The target was a pentatricopeptide repeat-containing protein from Pentapetalae, possibly a single domain of it. The site lay at the C-terminal end of the sequence, on a largely nonpolar helical surface bordered by loops and charged side chains.

Target sequence: MDYSSLIFSQMGHGSSEQIVIWNAMIRGYAFNGPFQECIQMFDEMPHRGLKPHNFTYPYVINSCCELELYGKGKRVHCEIVKSGFESSYAVANSLLNMYLKMPASFVAGLAGNCKLDDARNIFDDMSVRPVELWNQMMGKYVNAGNVKSARELFDIMPQRDIVSWNSMILGYAKVGEVANARDMFEKMPEKNVISWTSMIGAYADTGDLETARMYF

Starting design, a 70-residue minibinder: QPFSEKYKNKKEFKAVFLAMVKVAIRVAKKEGDKEKEEKLKKIYRELEAADPDDIEGLSRLQDEFYDILD

Backbone model:
């Protein structure tokens, strides 16, 4: 039995002490489990006059993902929109991760929403997009074989890191566009093992082992 | 020297070398050149076991590798 849940059930509505303790418990369950308890405490918040913080929603979305409760996660998304928190980086990142993890069967059962299109819409609506988020979105396009969409993101992203450049090299190499992969490789500021081995593989896959040797 | 100004350190050089040998094995196999394939597999096993800090050993393997390709 979780005595923390029992104690909270006896506290008064809307106290600032209750809000702090409640959010701490939700955070604890979101990191350590049981994930079901995180969701249950979130669902009880309205009955207690408690309003979620920016960070409450990411904890609950993550717990939904861990339990594969994607229907619940989508309902939480609706609540996030009504509350005006969809632009928060932490919230938007958690939603993006949820939609990227959804199985295709779940999306098909919801009348054909494309999970990558939903993820892109969330990404486009975010007010802050760090380079890691750009790289995640690009990586999903590359893995889907859509190097054109990945390149569009690469071209407009405000800052690039070595992962950004290597993602495009790998993307072009996988679809056999070796000239484009080479252009990325030549323009990137700093190279690593992934950069070099991607170019070696790209030329070797076209049968050009002599050019592949030039990258070794 | 086996690691060049291209690579940050000896571990990176060995990793790229392993990848290059693996690619060469795949090409030799696709071409049906079983003698070259087996020679390259021997290089791969020796390289995999090699200490990245053994620069002379890596250099000898690199020379053998290029001899096989020529």
């Amino acid at each position: 039995m979780d005595y923390s849940s029992l104690i909270f059930s006896q506290m008064g509505h809307g106290s600032s002490e209750q809000i702090v303790i409640w959010n701490a418990m939700i955070r604890g369950y979101a990191f350590n489990g049981p994930f079901q308890e995180c969701i249950q405490m979130f669902d009880e918040m309205p009955h207690r006059g408690l309003k979620p913080h920016n960070f409450t929603y990411p904890y609950v979305i993550n717990s939904c993902c861990e339990l594969e409760l994607y229907g619940k996660g989508k309902r939480v998304h609706c609540e996030i929109v009504k509350s005006g928190f969809e632009s928060s980086y932490a919230v938007a990142n958690s939603l993006l991760n949820m939609y990227l993890k959804m199985p295709a069967s779940f999306v098909a059962g919801l009348a054909g929403n494309c999970k990558l299109d939903d993820a892109r819409n969330i990404f486009d609506d975010m007010s802050v997009r760090p380079v890691e988020l750009w790289n995640q979105m690009m990586g999903k396009y590359v893995n889907a074989g859509n190097v054109k969409s990945a390149r569009e993101l690469f071209d407009i992203m405000p800052q690039r890191d070595i992962v950004s450049w290597n993602s495009m090299i790998l993307g072009y190499a996988k679809v056999g566009e070796v000239a484009n992969a080479r252009d990325m490789f030549e323009k990137m500021p700093e190279k690593n093992v992934i950069s070099w081995t991607s170019m070696i593989g790209a030329y070797a896959d076209t049968g050009d082992l002599e050019t592949a040797r030039m990258y070794f | 020297q086996p690691f060049s100004e291209k690579y940050k350190n000896k571990k990176e050089f060995k990793a790229v070398f392993l990848a290059m040998v693996k690619v060469a094995i795949r090409v030799a196999k696709k071409e049906g050149d079983k003698e070259k394939e087996e020679k390259l597999k021997k290089i791969y096993r020796e390289l995999e076991a090699a200490d990245p800090d053994d620069i002379e050993g890596l250099s000898r393997l690199q020379d053998e590798f290029y001899d096989i390709l020529d």

The binder's first helix lay across target Val193, Trp196, Thr197 and Ile200. Its N-terminal loop reached target Glu190 and Trp196, and its third helix met target Arg213 and Phe216. Every structure here, and every gain, loss or lack of change, was estimated by computation rather than measured. Each step was made on, and compared with, the baseline, meaning the best design up to that point.

## Step 1: Y7V, K8Q and F13V

With Y7V, K8Q and F13V, predicted binding was greatly reduced. Binder Tyr7 had rested on target Trp196 and hydrogen-bonded to the backbone of target Tyr215. Binder Lys8 had formed a salt bridge with target Glu190, and binder Phe13 had touched target Phe216. The variant, lacking both rings and the charge, could not be placed reliably on the target, and no single substitution could be blamed.

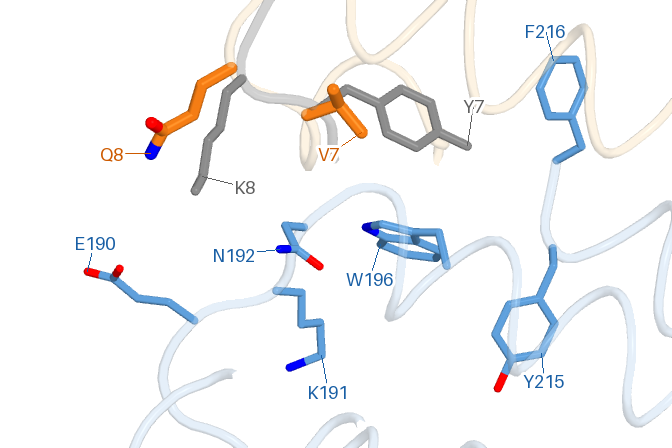
Y7V and K8Q near target Glu190, Trp196 and Tyr215, with old side chains in gray, new ones in orange and target residues in blue. Only one of the repeated predictions is pictured each time, with dashes for its possible hydrogen bonds; the text counts only contacts that most of the models share.

## Step 2: M20E and V23I

The calculation strongly disfavored M20E with V23I. Met20, on the binder's first helix, had sat among target Ile200, Leu209, Ala212, Arg213 and Phe216, while binder Val23 met target Ile200 and Ala204. No dependable complex emerged. Burying a carboxylate in this mostly nonpolar patch was a likely cost, although the larger isoleucine may have contributed.

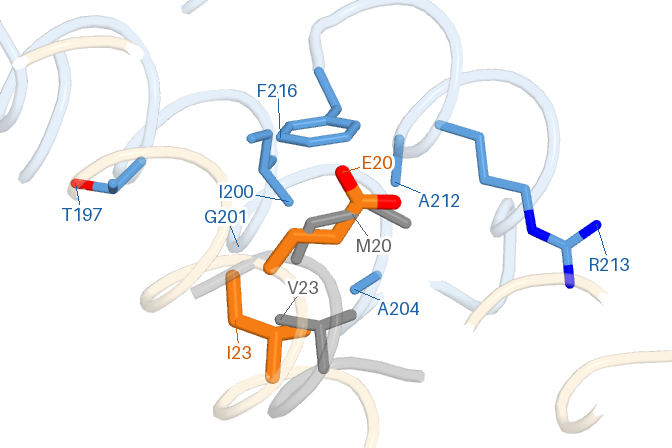
M20E and V23I beside target Ile200, Ala204, Ala212 and Phe216.

## Step 3: E12R and Q62H

The variant carrying E12R and Q62H was predicted to bind far more weakly. Glu12 in the binder's first helix had lain against target Asn192 and Val193, and Gln62 in its third helix against target Phe216. Reversing the charge near target Lys191 may have introduced repulsion, but the new arrangement was too uncertain to show a cause.

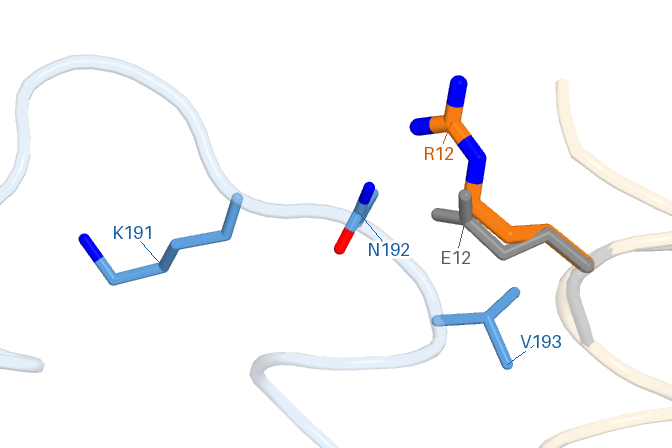
E12R, laid onto the earlier design's pose, near target Lys191, Asn192 and Val193.

## Step 4: F13V

F13V alone was predicted to be very harmful. Phe13, in the binder's first helix, had contacted target Phe216, and with valine the binder had no well-defined position. A short, branched side chain probably could not replace the ring's surface, and valine also suits helices less well. This substitution was thus sufficient for a large loss without its partners from step 1.

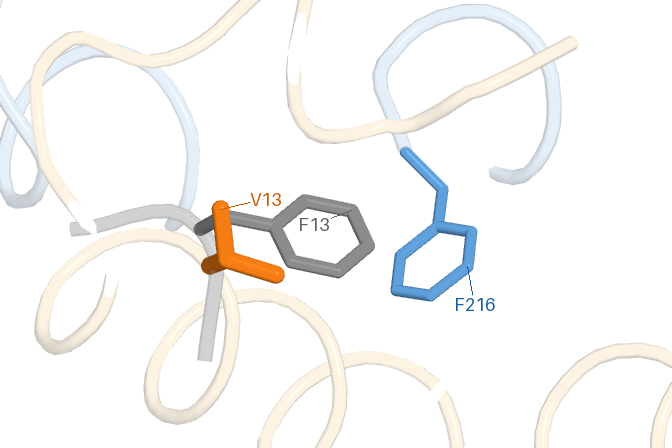
F13V next to target Phe216.

## Step 5: Q1S and M20F

Q1S with M20F improved predicted binding, and the variant replaced the starting design as the baseline. Binder position 1 made no lasting target contact in either form. Binder Phe20 kept methionine's contacts with target Ile200, Ala212, Arg213 and Phe216, though not Leu209. A broad, rigid ring plausibly filled this patch better than a flexible chain, but M20F was not tested alone.

Elsewhere, binder Val16 gained contact with target Thr197. Binder Tyr7 lost its hydrogen bond, and binder Lys8 and Glu12 lost packing against target Glu190 and Asn192, respectively.

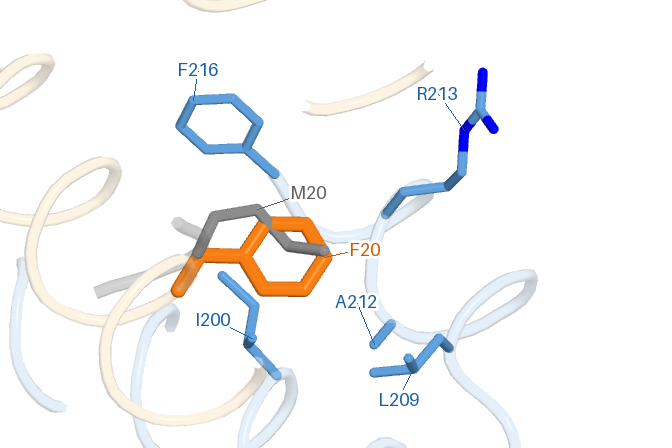
M20F among target Ile200, Leu209, Ala212, Arg213 and Phe216.

## Step 6: F3N, Y7F and A15K

The calculation favored F3N, Y7F and A15K together, and all were carried forward. In the binder's loop, Tyr7 had touched only target Trp196, whereas Phe7 also reached target Phe216. Removing the hydroxyl may have let the ring settle against both aromatics. In the first helix, Ala15 had only grazed target Val193, while Lys15 lay against it, probably using its long hydrocarbon stem. Binder position 3 had no persistent target contact. The gain could not be assigned to any one substitution.

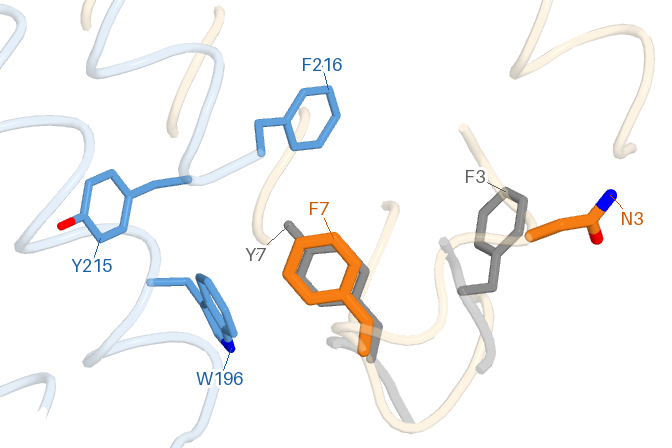
Y7F and F3N with target Trp196, Tyr215 and Phe216.

## Step 7: V16H and R26Q

Predicted binding fell sharply with V16H and R26Q. In the binder's first helix, Val16 had nestled against target Val193, Trp196, Thr197 and Phe216, and Arg26 had formed a salt bridge with target Asp205. No trustworthy bound structure was obtained. Histidine was probably too large and polar for that central spot, and neutral glutamine could not preserve the ion pair.

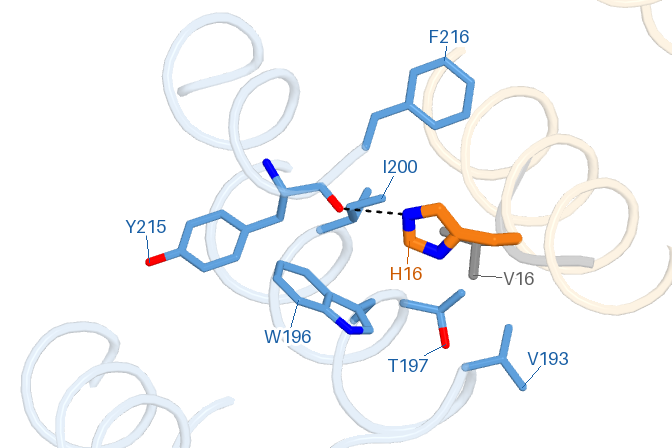
V16H among target Val193, Trp196, Thr197 and Phe216.

## Step 8: F20R, V23F and Y66F

The combination of F20R, V23F and Y66F was heavily disfavored by the calculation. Binder Phe20 had filled the patch around target Ile200, binder Val23 had sat close to target Gly201 and Ala204, and binder Tyr66, in the third helix, had leaned on target Arg213. The variant's placement was unresolved. A buried positive charge beside target Arg213 and crowding at binder position 23 were both plausible causes, while the effect of the lost hydroxyl was unknown.

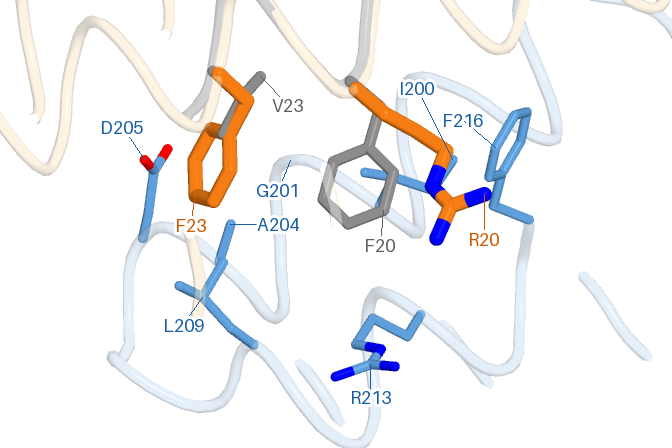
F20R and V23F, laid onto the earlier design's pose, near target Ile200, Gly201, Ala204 and Arg213.

## Step 9: F7Y, K15L and A19G

F7Y, K15L and A19G gave a design predicted to bind much more weakly. Binder Tyr7 traded packing against target Trp196 and Phe216 for a hydrogen bond to the latter's backbone. Binder Leu15 only brushed target Val193, and Gly19 lost alanine's contact with target Thr197. Binder Val16 also came away from target Trp196 and Thr197.

Binder Lys6 shifted a backbone hydrogen bond from target Met214 to Tyr215, and binder Tyr66 gained contact with target Phe216. These changes apparently could not offset the looser nonpolar packing, and glycine may also have destabilized the helix.

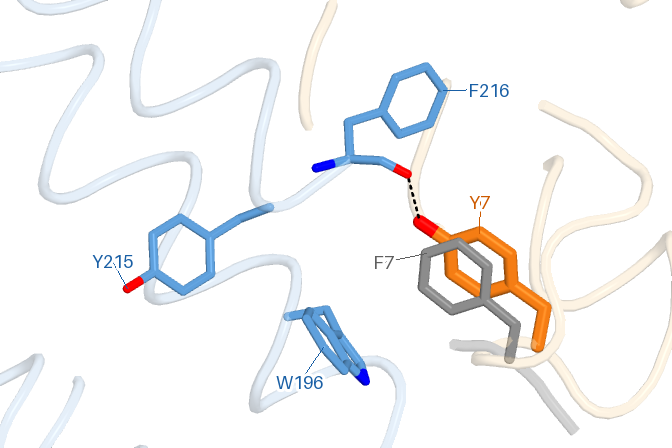
F7Y beside target Trp196, Tyr215 and Phe216.

## Step 10: D70R

D70R reduced predicted binding. Asp70, at the binder's C terminus, had formed a salt bridge with target Arg213 while lying near the like-charged target Glu210. Arginine made no stable contact with the target, so losing the bridge seemed to outweigh any relief from repulsion.

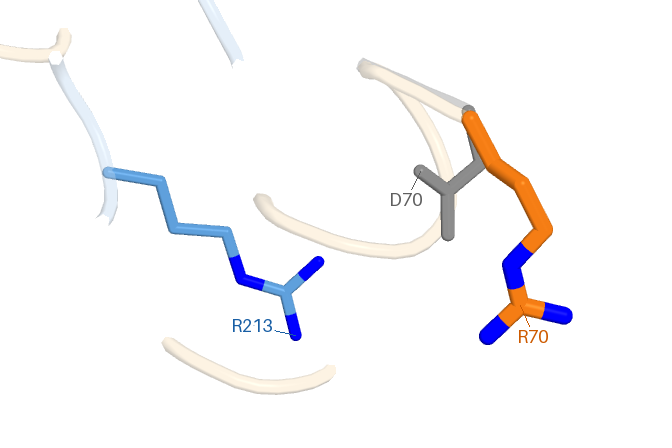
D70R near target Arg213.

## Step 11: F13M, V27S and Q62H

Together, F13M, V27S and Q62H were predicted to be very harmful. Binder Met13 and His62 still met target Phe216, and binder position 27, in the first helix, exchanged a faint contact with target Ala204 for one with Leu209. The contacts did not explain so large a loss, although removal of the ring at position 13 echoed step 4.

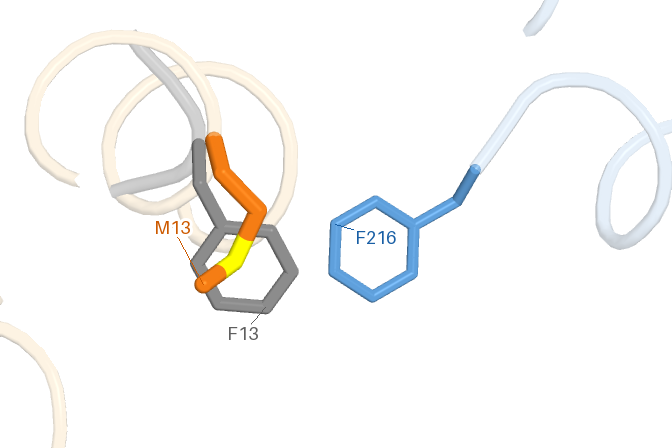
F13M next to target Phe216.

## Step 12: E12I and F17Y

Predicted binding was much reduced by E12I with F17Y. Binder Glu12 had touched target Val193, and Phe17, also in the first helix, had touched target Phe216. The variant gave no reliable complex to inspect. Isoleucine removed a charge, and the new hydroxyl may have lacked a hydrogen-bonding partner, but their effects could not be separated.

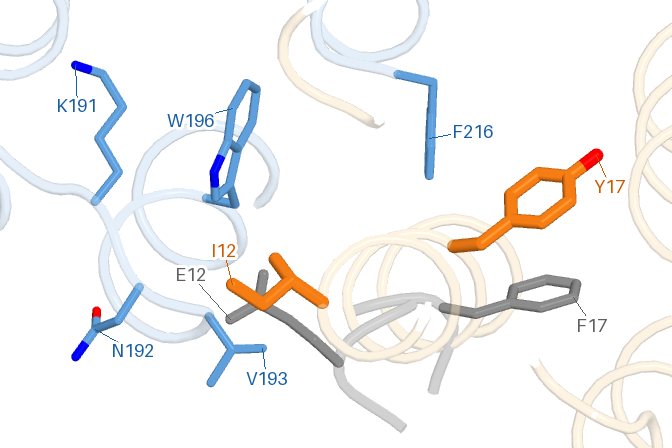
E12I and F17Y with target Val193, Trp196 and Phe216.

## Step 13: F13Y

With F13Y alone, the design was predicted to bind more tightly and became the baseline. Binder Tyr13 met target Phe216 just as phenylalanine had, so the contacts did not reveal what the hydroxyl added. Alongside the valine and methionine variants, the result suggested that this position needed an aromatic ring.

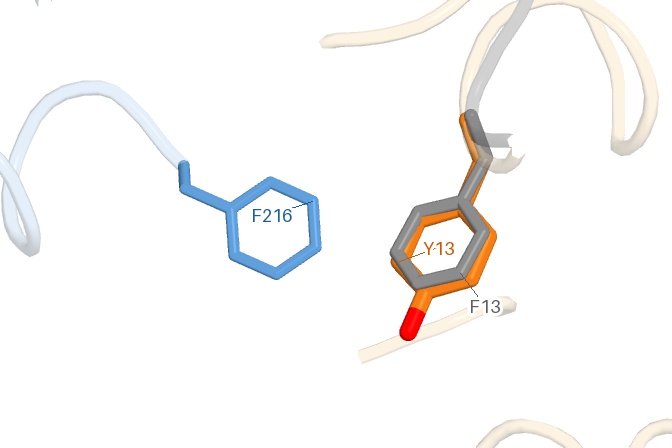
F13Y next to target Phe216.

## Step 14: F7I and Y66I

The calculation strongly disfavored F7I with Y66I. Binder Phe7 had spanned target Trp196 and Phe216, and binder Tyr66 had covered target Arg213 and Phe216. With isoleucines, the binding mode became uncertain. Hydrophobicity alone seemed insufficient, and at least one position probably needed the reach and flat face of a ring.

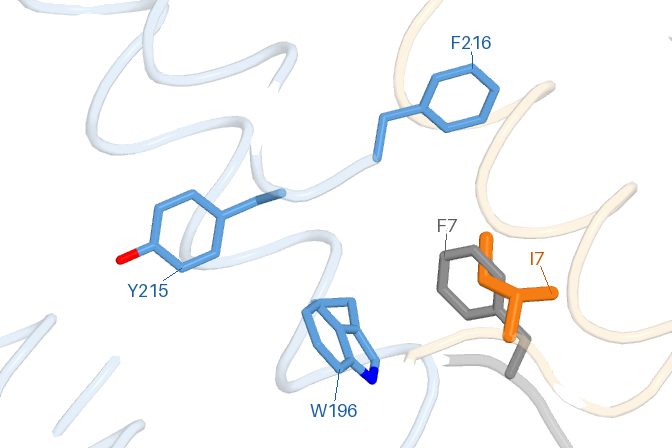
F7I beside target Trp196, Tyr215 and Phe216.

## Step 15: K8F and E12D

K8F and E12D caused a large drop in predicted binding. Binder Lys8 had paired with target Glu190, and binder Glu12 had rested on target Val193. No convincing placement was found. Phenylalanine could not form the salt bridge, and the shorter aspartate, a poorer helix former than glutamate, may have added to the cost.

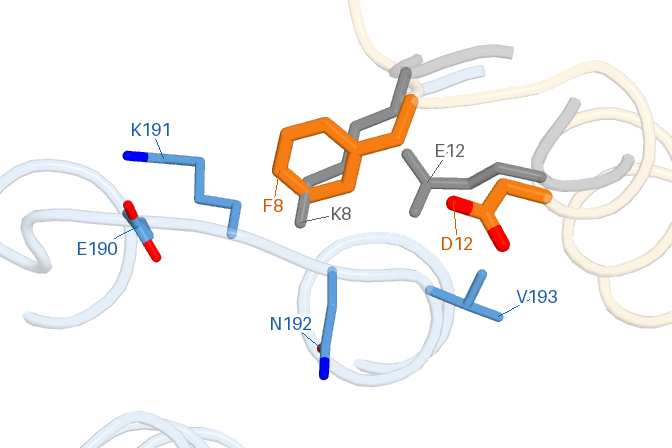
K8F and E12D near target Glu190 and Val193.

## Step 16: K8E and E12D

The design with K8E and E12D was predicted to bind far more weakly. Binder Glu8 lost the salt bridge to target Glu190, which now shared its charge. Binder Asp12 still touched target Val193, while binder Asn3 and Val23 gained contacts with target Phe216 and Ala204, respectively. The missing ion pair could explain both this step and the previous one, but so could the shared E12D.

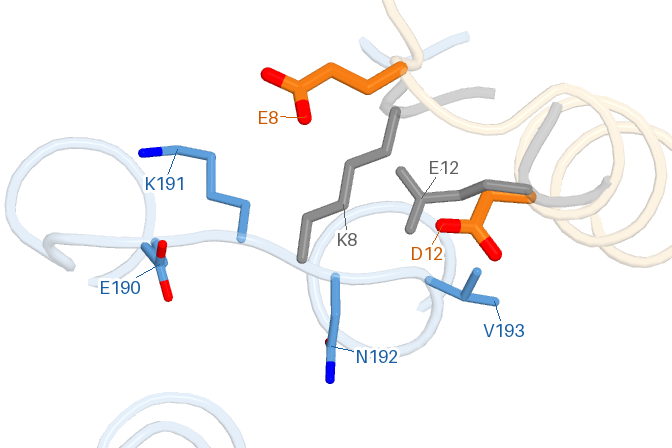
K8E and E12D near target Glu190 and Val193.

## Step 17: F7Y and K30Y

F7Y with K30Y was predicted to be harmful. Binder Tyr7 stayed against target Trp196 but exchanged packing on target Phe216 for a hydrogen bond to its backbone. Position 30, in the binder's first helix, had no lasting target contact before or after, and binder Val23 gained contact with target Ala204. As in step 9, ring packing appeared more valuable than the hydrogen bond, although F7Y was never isolated.

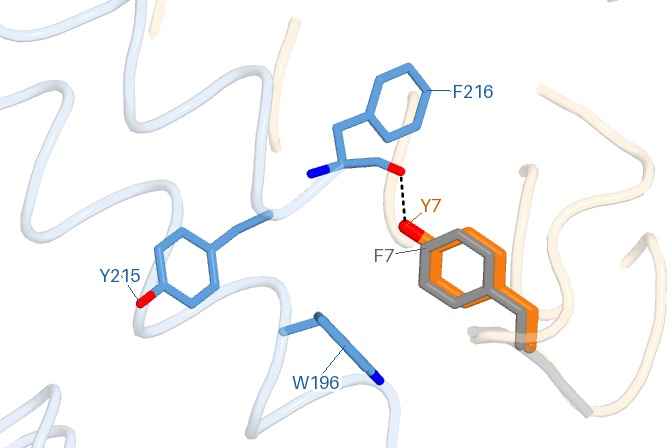
F7Y with target Trp196, Tyr215 and Phe216.

## The final design

The best design came from step 13. It carried Q1S, F3N, Y7F, F13Y, A15K and M20F, had a confidently modelled interface, and was predicted to bind far more tightly than the start.

Final sequence: SPNSEKFKNKKEYKKVFLAFVKVAIRVAKKEGDKEKEEKLKKIYRELEAADPDDIEGLSRLQDEFYDILD

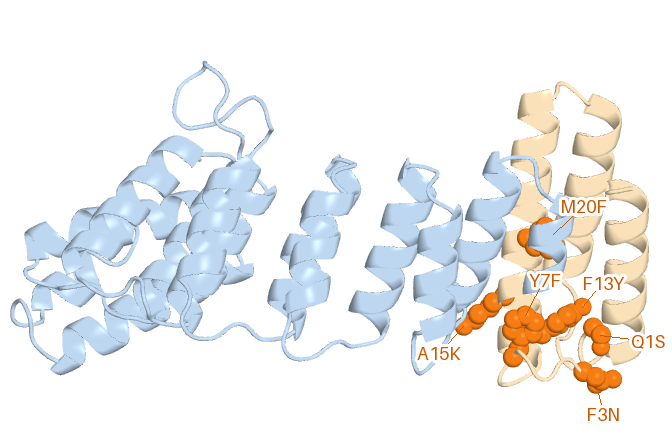
The whole final complex, with the target in pale blue, the binder in pale orange and side chains that differ from the start as orange spheres.

## What this target wants from a binder

The predictions favored surrounding target Phe216 with aromatic rings: binder Phe7, Tyr13, Phe17, Phe20 and Tyr66. Of these, Phe7 also covered target Trp196, and Phe20 the patch at target Ile200 and Ala212. The evidence was clearest at binder position 13, where single substitutions put tyrosine ahead of phenylalanine and valine far behind. Most other preferences were inferred from combined changes.

Along the binder's first helix, the favored design kept small nonpolar Val16, Ala19 and Val23 close to the target, with the longer Glu12 and Lys15 against target Val193. Around the edge, binder Lys6 touched target Trp196 and hydrogen-bonded to the target backbone, while binder Lys8 and Arg26 paired with target Glu190 and Asp205. Aspartate was preferred to arginine at binder position 70, although its salt bridge was not among the final contacts.

The calculation disfavored variants that put a charge at binder position 20, bulkier residues at 16 or 23, glycine at 19, or nonaromatic residues at 7, 13 or 66, as well as those that gave up the salt bridges at the edge of the site.